# Fitting a minibinder to a fimbrial adhesion domain

A binding site built largely from beta strands poses a double chemical problem: a partner must satisfy exposed backbone groups while fitting its side chains among oily and polar neighbors. Here that site belonged to a fimbrial-type adhesion domain-containing protein from Citrobacter freundii, and the partner was a 66-residue minibinder. Every structure and binding outcome was computed, and none was measured.

The target: MTGLNNISYINCEPIVSIASDKGTDTVEFGRISITEAKAGKDNSHSKQFAVIAAEAAGKHECRGINYAITFTGTTHNSGTVFTGQGTPDIGVTLQDAARPGAGDIISGNRIDFTSGAFNNQSDSRRKEFMATLFWLKNPPQPGAFSIPVNATVTFK

The starting binder: VPPLTDDELSSTLYIDEPFLPDPDAEGEERREGERRYRRGLRELPRKQARRRARRAALLARALAAR

Backbone model:
Amino acid sequence: MTGLNNISYINCEPIVSIASDKGTDTVEFGRISITEAKAGKDNSHSKQFAVIAAEAAGKHECRGINYAITFTGTTHNSGTVFTGQGTPDIGVTLQDAARPGAGDIISGNRIDFTSGAFNNQSDSRRKEFMATLFWLKNPPQPGAFSIPVNATVTFK
Amino acid sequence: VPPLTDDELSSTLYIDEPFLPDPDAEGEERREGERRYRRGLRELPRKQARRRARRAALLARALAAR
């Protein structure tokens, strides 16, 4: 049998990218006044984004490989609220857009990335997520924030 | 062909947001809020451009090695 063989197929490792609604690695909710602040999760500020895994080598042998996504970053609230460094006023929660009842994604947990197959034109897989603001301070300091969340795709 | 690095196997989502100052603040508190907001407006696009340039360079190297 062919149990070889994840090491032998290193060239099936995907190149990972993020696509916001604007096609960039950045989600923006628009202009927000600090007077809109509330306590906790803010479902009125939510944006969809995708994680895209593109096969680096374009090989037919890589079709059908199952991947997993892991989000990591600095967190609050037992790993569900991703924040920036320092004293955070604002965070973001993430959800699997196909599973709204599954709750907020926990930093470090593996998410199944097996839906869809590469097609001959794209050689990529795409999974949709929702990012939702979470207010940690009401009101926050005016200014700006930038929250990094790392998304890693590995073989399942 | 060497295996992909951790940087090549991952990407970073950024949530960037400038906050408008409190319209009801007065005096020095209002001026400080406006300064923080204007600083954010200047700094975020520069951060975004640097991040995208770094990512593009990393991807170009990864694709050339394949």

In the starting model, a binder strand paired with the target's backbone on both sides, and a helix added further contacts. Each round applied one or more binder swaps to the current lead, the best design up to that point.

## Round 1: Pro3→Val

Once Pro3→Val was made, the predicted interaction was undermined, and the starting design stayed. The proline had only grazed target Glu13, yet the variant had no reliable pose. So faint a contact could not explain the loss.

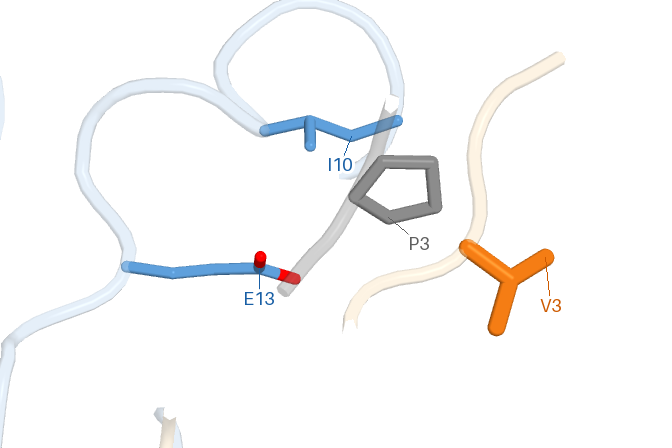
Pro3→Val, overlaid on the earlier pose near target Ile10 and Glu13, with the old side chain gray, the new one orange and target residues blue. Only one of the repeated predictions is pictured each time, with dashes for its possible hydrogen bonds; the discussion ignores those that don't recur across predictions.

## Round 2: Pro18→Leu

With Pro18→Leu, the modelled complex was far more stable, and this became the current lead. Proline had just brushed the target. Leucine made backbone hydrogen bonds with target Gly30 and Ile32 and lay against Arg31, Gly143 and Ala144. Proline lacks an amide hydrogen, so replacing it probably let the strand pairing continue.

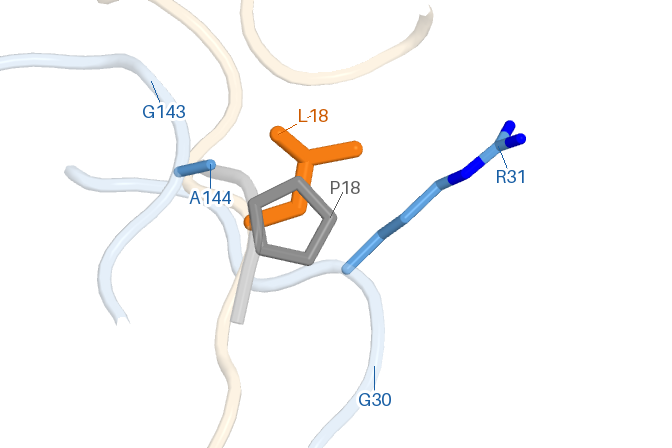
Pro18→Leu beside target Gly30, Arg31, Gly143 and Ala144.

## Round 3: Tyr14→Asp + Asp16→Ala + Phe19→Tyr

Introduced together, Tyr14→Asp + Asp16→Ala + Phe19→Tyr were a large predicted setback and were dropped. No dependable pose emerged. Binder Tyr14 had rested on target Pro148, binder Asp16 had hydrogen-bonded to target Ser146, and binder Phe19 had occupied a hydrophobic pocket. Disturbing any of these might have been responsible.

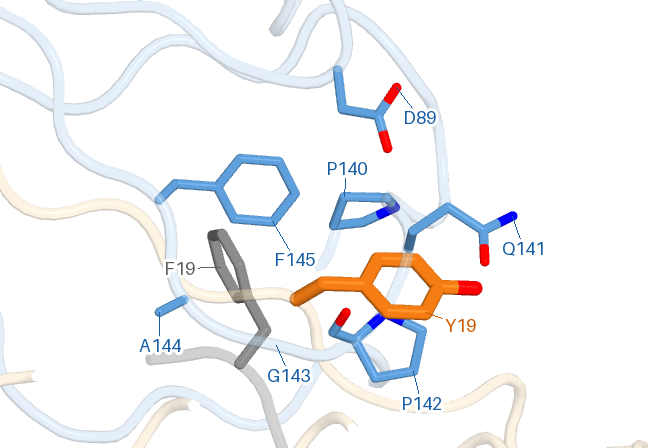
Phe19→Tyr, overlaid on the earlier pose near target Asp89, Pro140, Pro142 and Phe145.

## Round 4: Leu44→Ile + Arg55→Met

After Leu44→Ile + Arg55→Met, the computed interaction was weaker, so the current lead stood. Both swaps lay in the helix. Isoleucine still touched target Ala144, but methionine could not replace arginine's hydrogen bond to the backbone of target Val16. That loss was a plausible cause, though never tested alone.

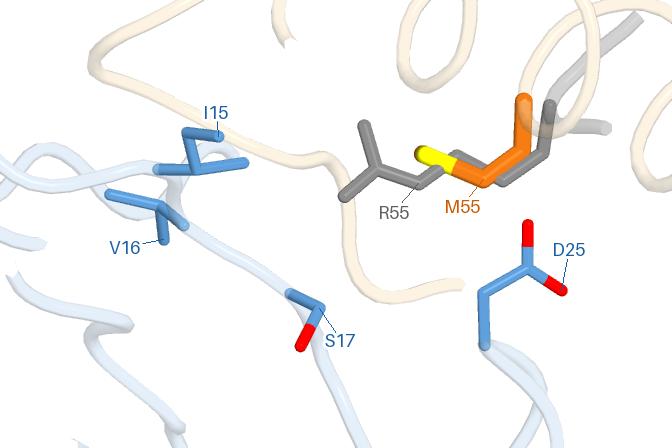
Arg55→Met near target Ile15, Val16, Ser17 and Asp25.

## Round 5: Ser10→Asn + Leu20→Glu

Given Ser10→Asn + Leu20→Glu, the complex was expected to be more stable, and both were carried forward. Their own contacts persisted: position 10 with target Thr152, position 20 with target Ile32 and Ser33. Nearby, binder Thr12 gained a hydrogen bond to target Asn150, and binder Leu9 switched its backbone pairing from target Val153 to Val16. The benefit may have been indirect.

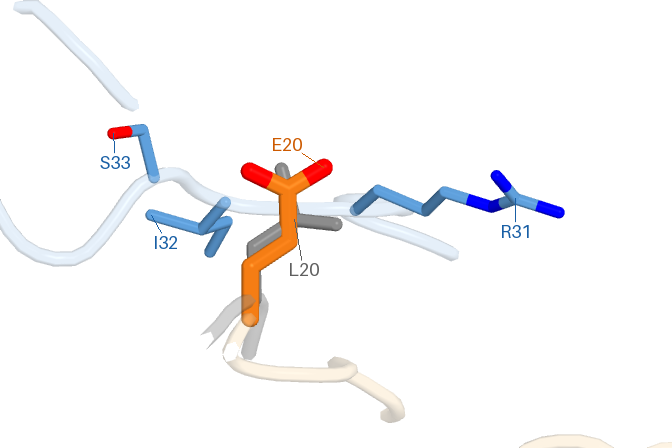
Leu20→Glu beside target Arg31, Ile32 and Ser33.

## Round 6: Phe19→Arg

Phe19→Arg was a setback for predicted binding and was not kept. Arginine still met target Trp135 and Phe145 and added a hydrogen bond to the Gln141 backbone, but lost phenylalanine's contact with target Ile32 and Ile90. A charged, flexible chain apparently suited this oily pocket less well than the ring.

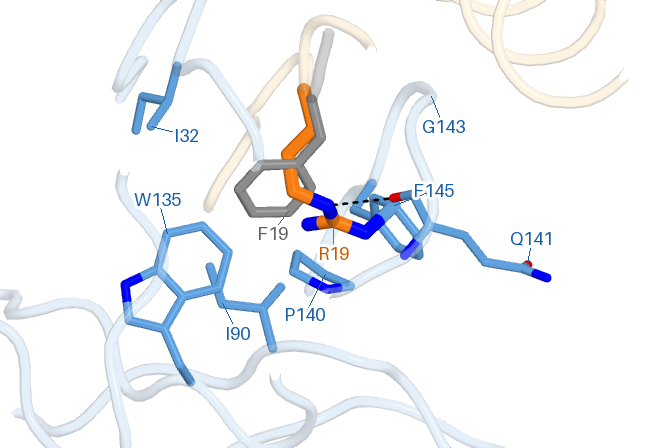
Phe19→Arg among target Ile32, Ile90, Trp135, Gln141 and Phe145.

## Round 7: Ser11→Ala + Ile15→Ala + Glu17→Val

Once Ser11→Ala + Ile15→Ala + Glu17→Val were in place, the predicted interaction was strengthened, giving a new lead. Binder Ala11 added contact with target Ser17, while binder Ala15 gave up target Val27 and Phe29. Valine kept glutamate's neighbors, target Ile90 and Phe145, and added Phe29 and Ile32. Removing a charge from such greasy surroundings made chemical sense, but no swap could take sole credit.

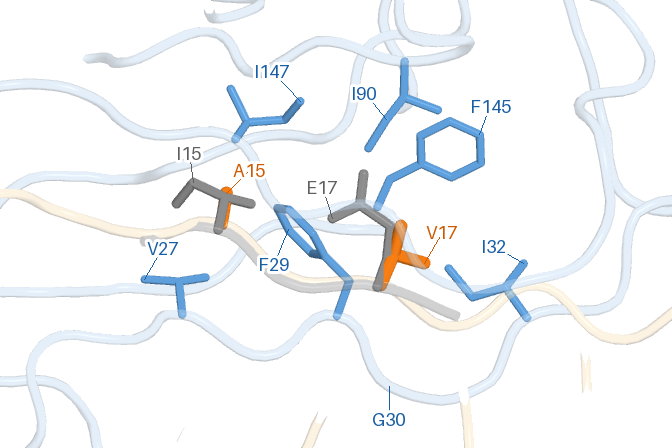
Glu17→Val + Ile15→Ala among target Val27, Phe29, Ile32, Ile90 and Phe145.

## Round 8: Leu18→Met + Gly40→Glu + Ala62→Ile

With Leu18→Met + Gly40→Glu + Ala62→Ile, the modelled complex was less stable, and the set was discarded. Methionine kept the strand pairing but traded packing on target Gly143 for Gly30. Glutamate gained a hydrogen bond to the target's Ala144 backbone, while isoleucine only skimmed target Ile15, where alanine had nestled. These mixed changes singled out no culprit.

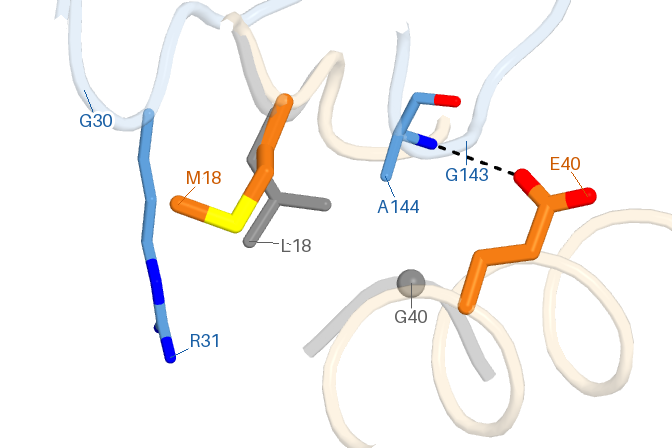
Leu18→Met + Gly40→Glu near target Gly30, Arg31, Gly143 and Ala144.

## Round 9: Ala11→Pro + Leu41→Gln + Lys47→Glu

Ala11→Pro + Leu41→Gln + Lys47→Glu proved roughly neutral for predicted binding, leaving the current lead in place. Proline retained alanine's packing on target Val16, Ser17 and Ile18 and a backbone bond with Ala151. The replaced helix residues had hardly reached target Arg31 and Ser146, so they probably had little to lose.

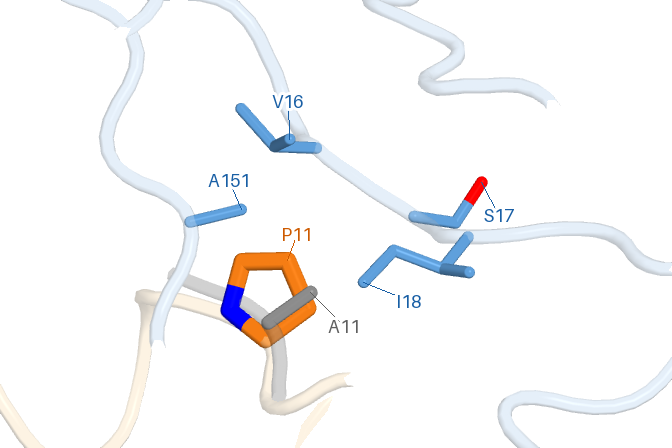
Ala11→Pro beside target Val16, Ser17, Ile18 and Ala151.

## Round 10: Val17→Ile + Pro21→Met

When Val17→Ile + Pro21→Met were made, the computed interaction suffered, and neither was retained. Isoleucine reached target Leu133 but lost valine's packing against Ile90 and Phe145. Methionine, like proline, touched target Pro142. The larger residue at 17 may have fitted poorly, or the loop may have missed proline's rigidity.

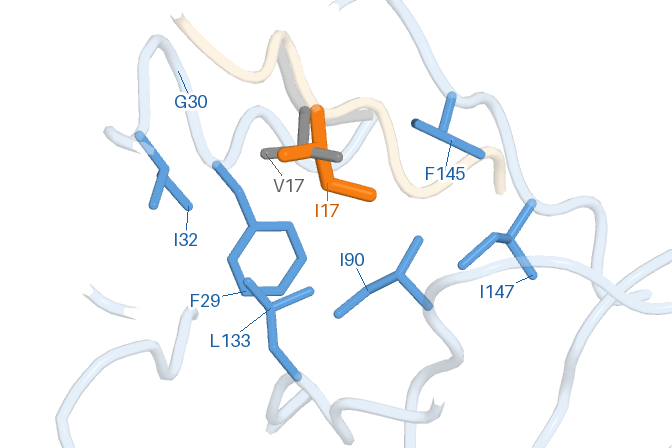
Val17→Ile among target Phe29, Ile32, Ile90, Leu133 and Phe145.

## Round 11: Ala11→Ser

With Ala11→Ser, the complex was predicted to be about as stable as before, and alanine stayed. Serine lost contact with target Ile18 but kept the backbone bond to Ala151. This reversal suggested that round 7 had owed its gain mainly to the swaps at 15 and 17.

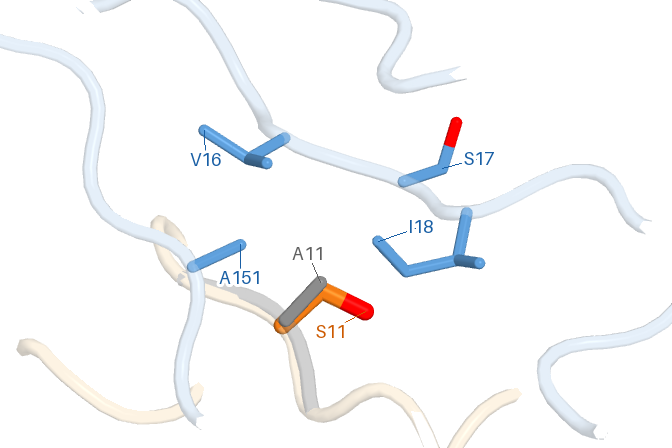
Ala11→Ser beside target Val16, Ser17, Ile18 and Ala151.

## Round 12: Phe19→Pro + Glu20→Lys

Introduced into this binder, Phe19→Pro + Glu20→Lys badly hurt predicted binding and were rejected. The variant could not be placed with confidence. Proline removed the pocket-filling ring and an amide hydrogen from a strand position paired with target Gly143. Lysine put a positive charge where glutamate had lain against target Arg31. Either could have contributed.

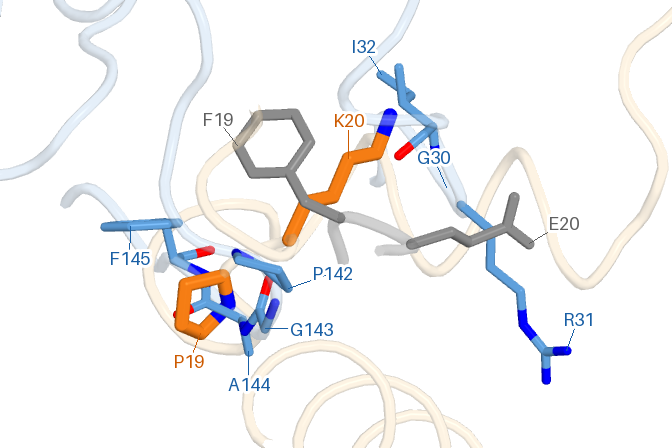
Phe19→Pro + Glu20→Lys, overlaid on the earlier pose near target Arg31, Ile32, Gly143 and Phe145.

## Round 13: Leu9→Ser

After Leu9→Ser, the modelled interaction was essentially preserved, and the current lead remained. Leucine had touched target Glu13 and paired with the Val16 backbone. Serine paired with target Val153 instead, while binder Glu8 took over Val16. This loop seemed able to rearrange at little cost.

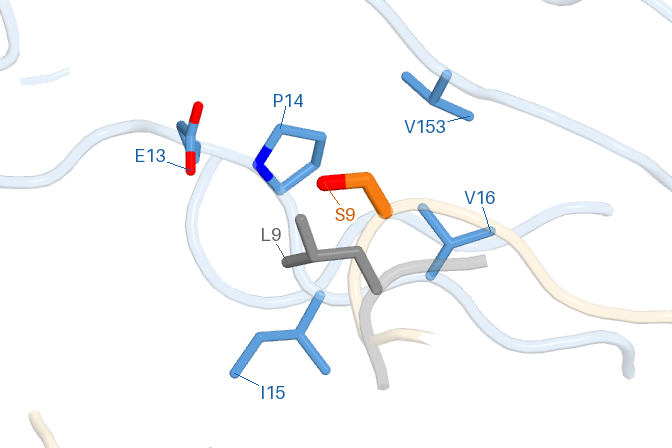
Leu9→Ser near target Glu13, Pro14, Val16 and Val153.

## Round 14: Val17→Arg + Gly40→Ala + Leu44→Ala

With Val17→Arg + Gly40→Ala + Leu44→Ala, the complex was expected to be far less stable, and the swaps were abandoned. No trustworthy pose was found. A long, charged arginine in valine's hydrophobic niche was the likeliest trouble, although the helix swaps beside target Ala144 could not be cleared.

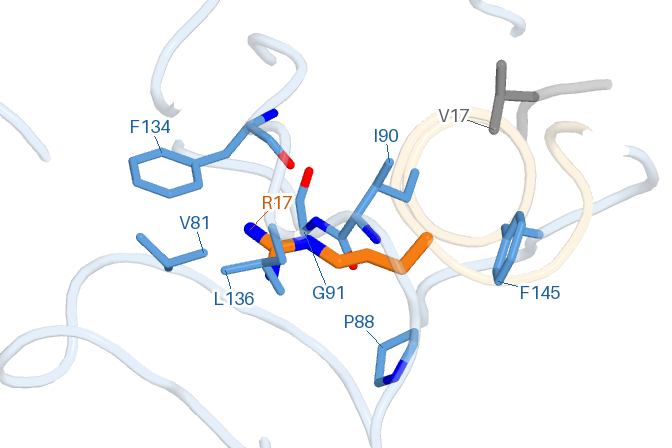
Val17→Arg, overlaid on the earlier pose near target Ile90, Phe134, Leu136 and Phe145.

## Round 15: Gly33→Trp + Tyr37→Thr

Gly33→Trp + Tyr37→Thr dealt predicted binding a large setback and went no further. Both helix positions had been marginal to the interface. Tryptophan now pressed against target Ile34 and Pro142, while threonine only brushed Pro142 and Gly143. Elsewhere, binder Val17 lost target Ile90, but the contacts did not explain so steep a decline.

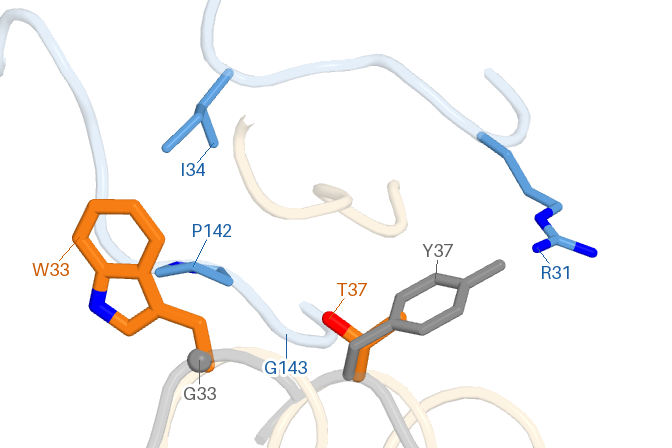
Gly33→Trp + Tyr37→Thr near target Arg31, Ile34, Pro142 and Gly143.

## Round 16: Tyr37→Ser + Arg55→Met

Once Tyr37→Ser + Arg55→Met were made, the predicted interaction weakened, and the current lead held. Serine, like tyrosine, scarcely reached the target. Methionine again forfeited the hydrogen bond to target Val16, which echoed round 4 and added to the circumstantial case for arginine.

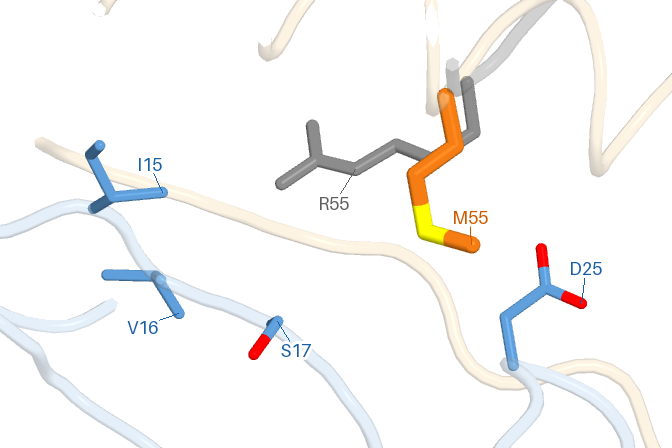
Arg55→Met beside target Ile15, Val16, Ser17 and Asp25.

## What this target wants

The best design came from round 7 and carried Ser10→Asn + Ser11→Ala + Ile15→Ala + Glu17→Val + Pro18→Leu + Leu20→Glu. It had a confidently modelled interface and was predicted to bind far better than the start.

Its sequence: VPPLTDDELNATLYADVLFEPDPDAEGEERREGERRYRRGLRELPRKQARRRARRAALLARALAAR

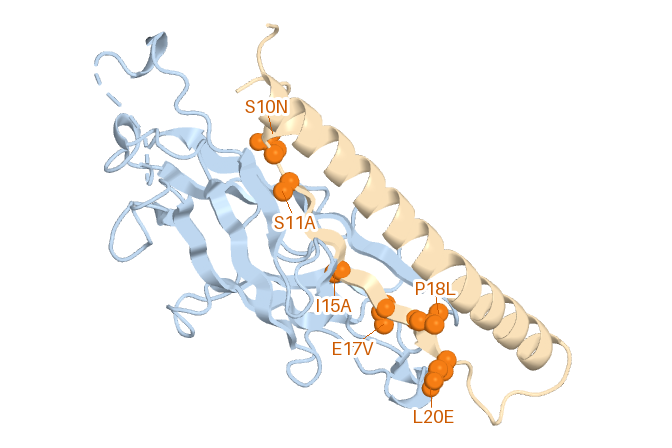
The final complex, with the target pale blue, the binder pale orange and side chains that differ from the start as orange spheres.

The predictions favored a binder strand paired with the target's backbone from position 11 through 20, with leucine in place of proline at 18. Along one face they favored nonpolar side chains: binder Leu13 against target Ile18, Val27, Phe49 and Val149, alanine at 15, compact valine at 17, and phenylalanine at 19 among target Ile32, Ile90, Trp135 and Phe145.

Polar support came from binder Asp16, bonded to target Ser146, and binder Arg55, bonded to the target's Val16 backbone, though neither was tested alone. Binder position 9 tolerated serine, and 11 accepted alanine, serine or even proline.

The predictions argued against proline at 18 and arginine at 19. From combined swaps, and so less firmly, they also discouraged charge or extra bulk at 17, proline at 19, methionine at 55, and tryptophan at 33 together with threonine at 37.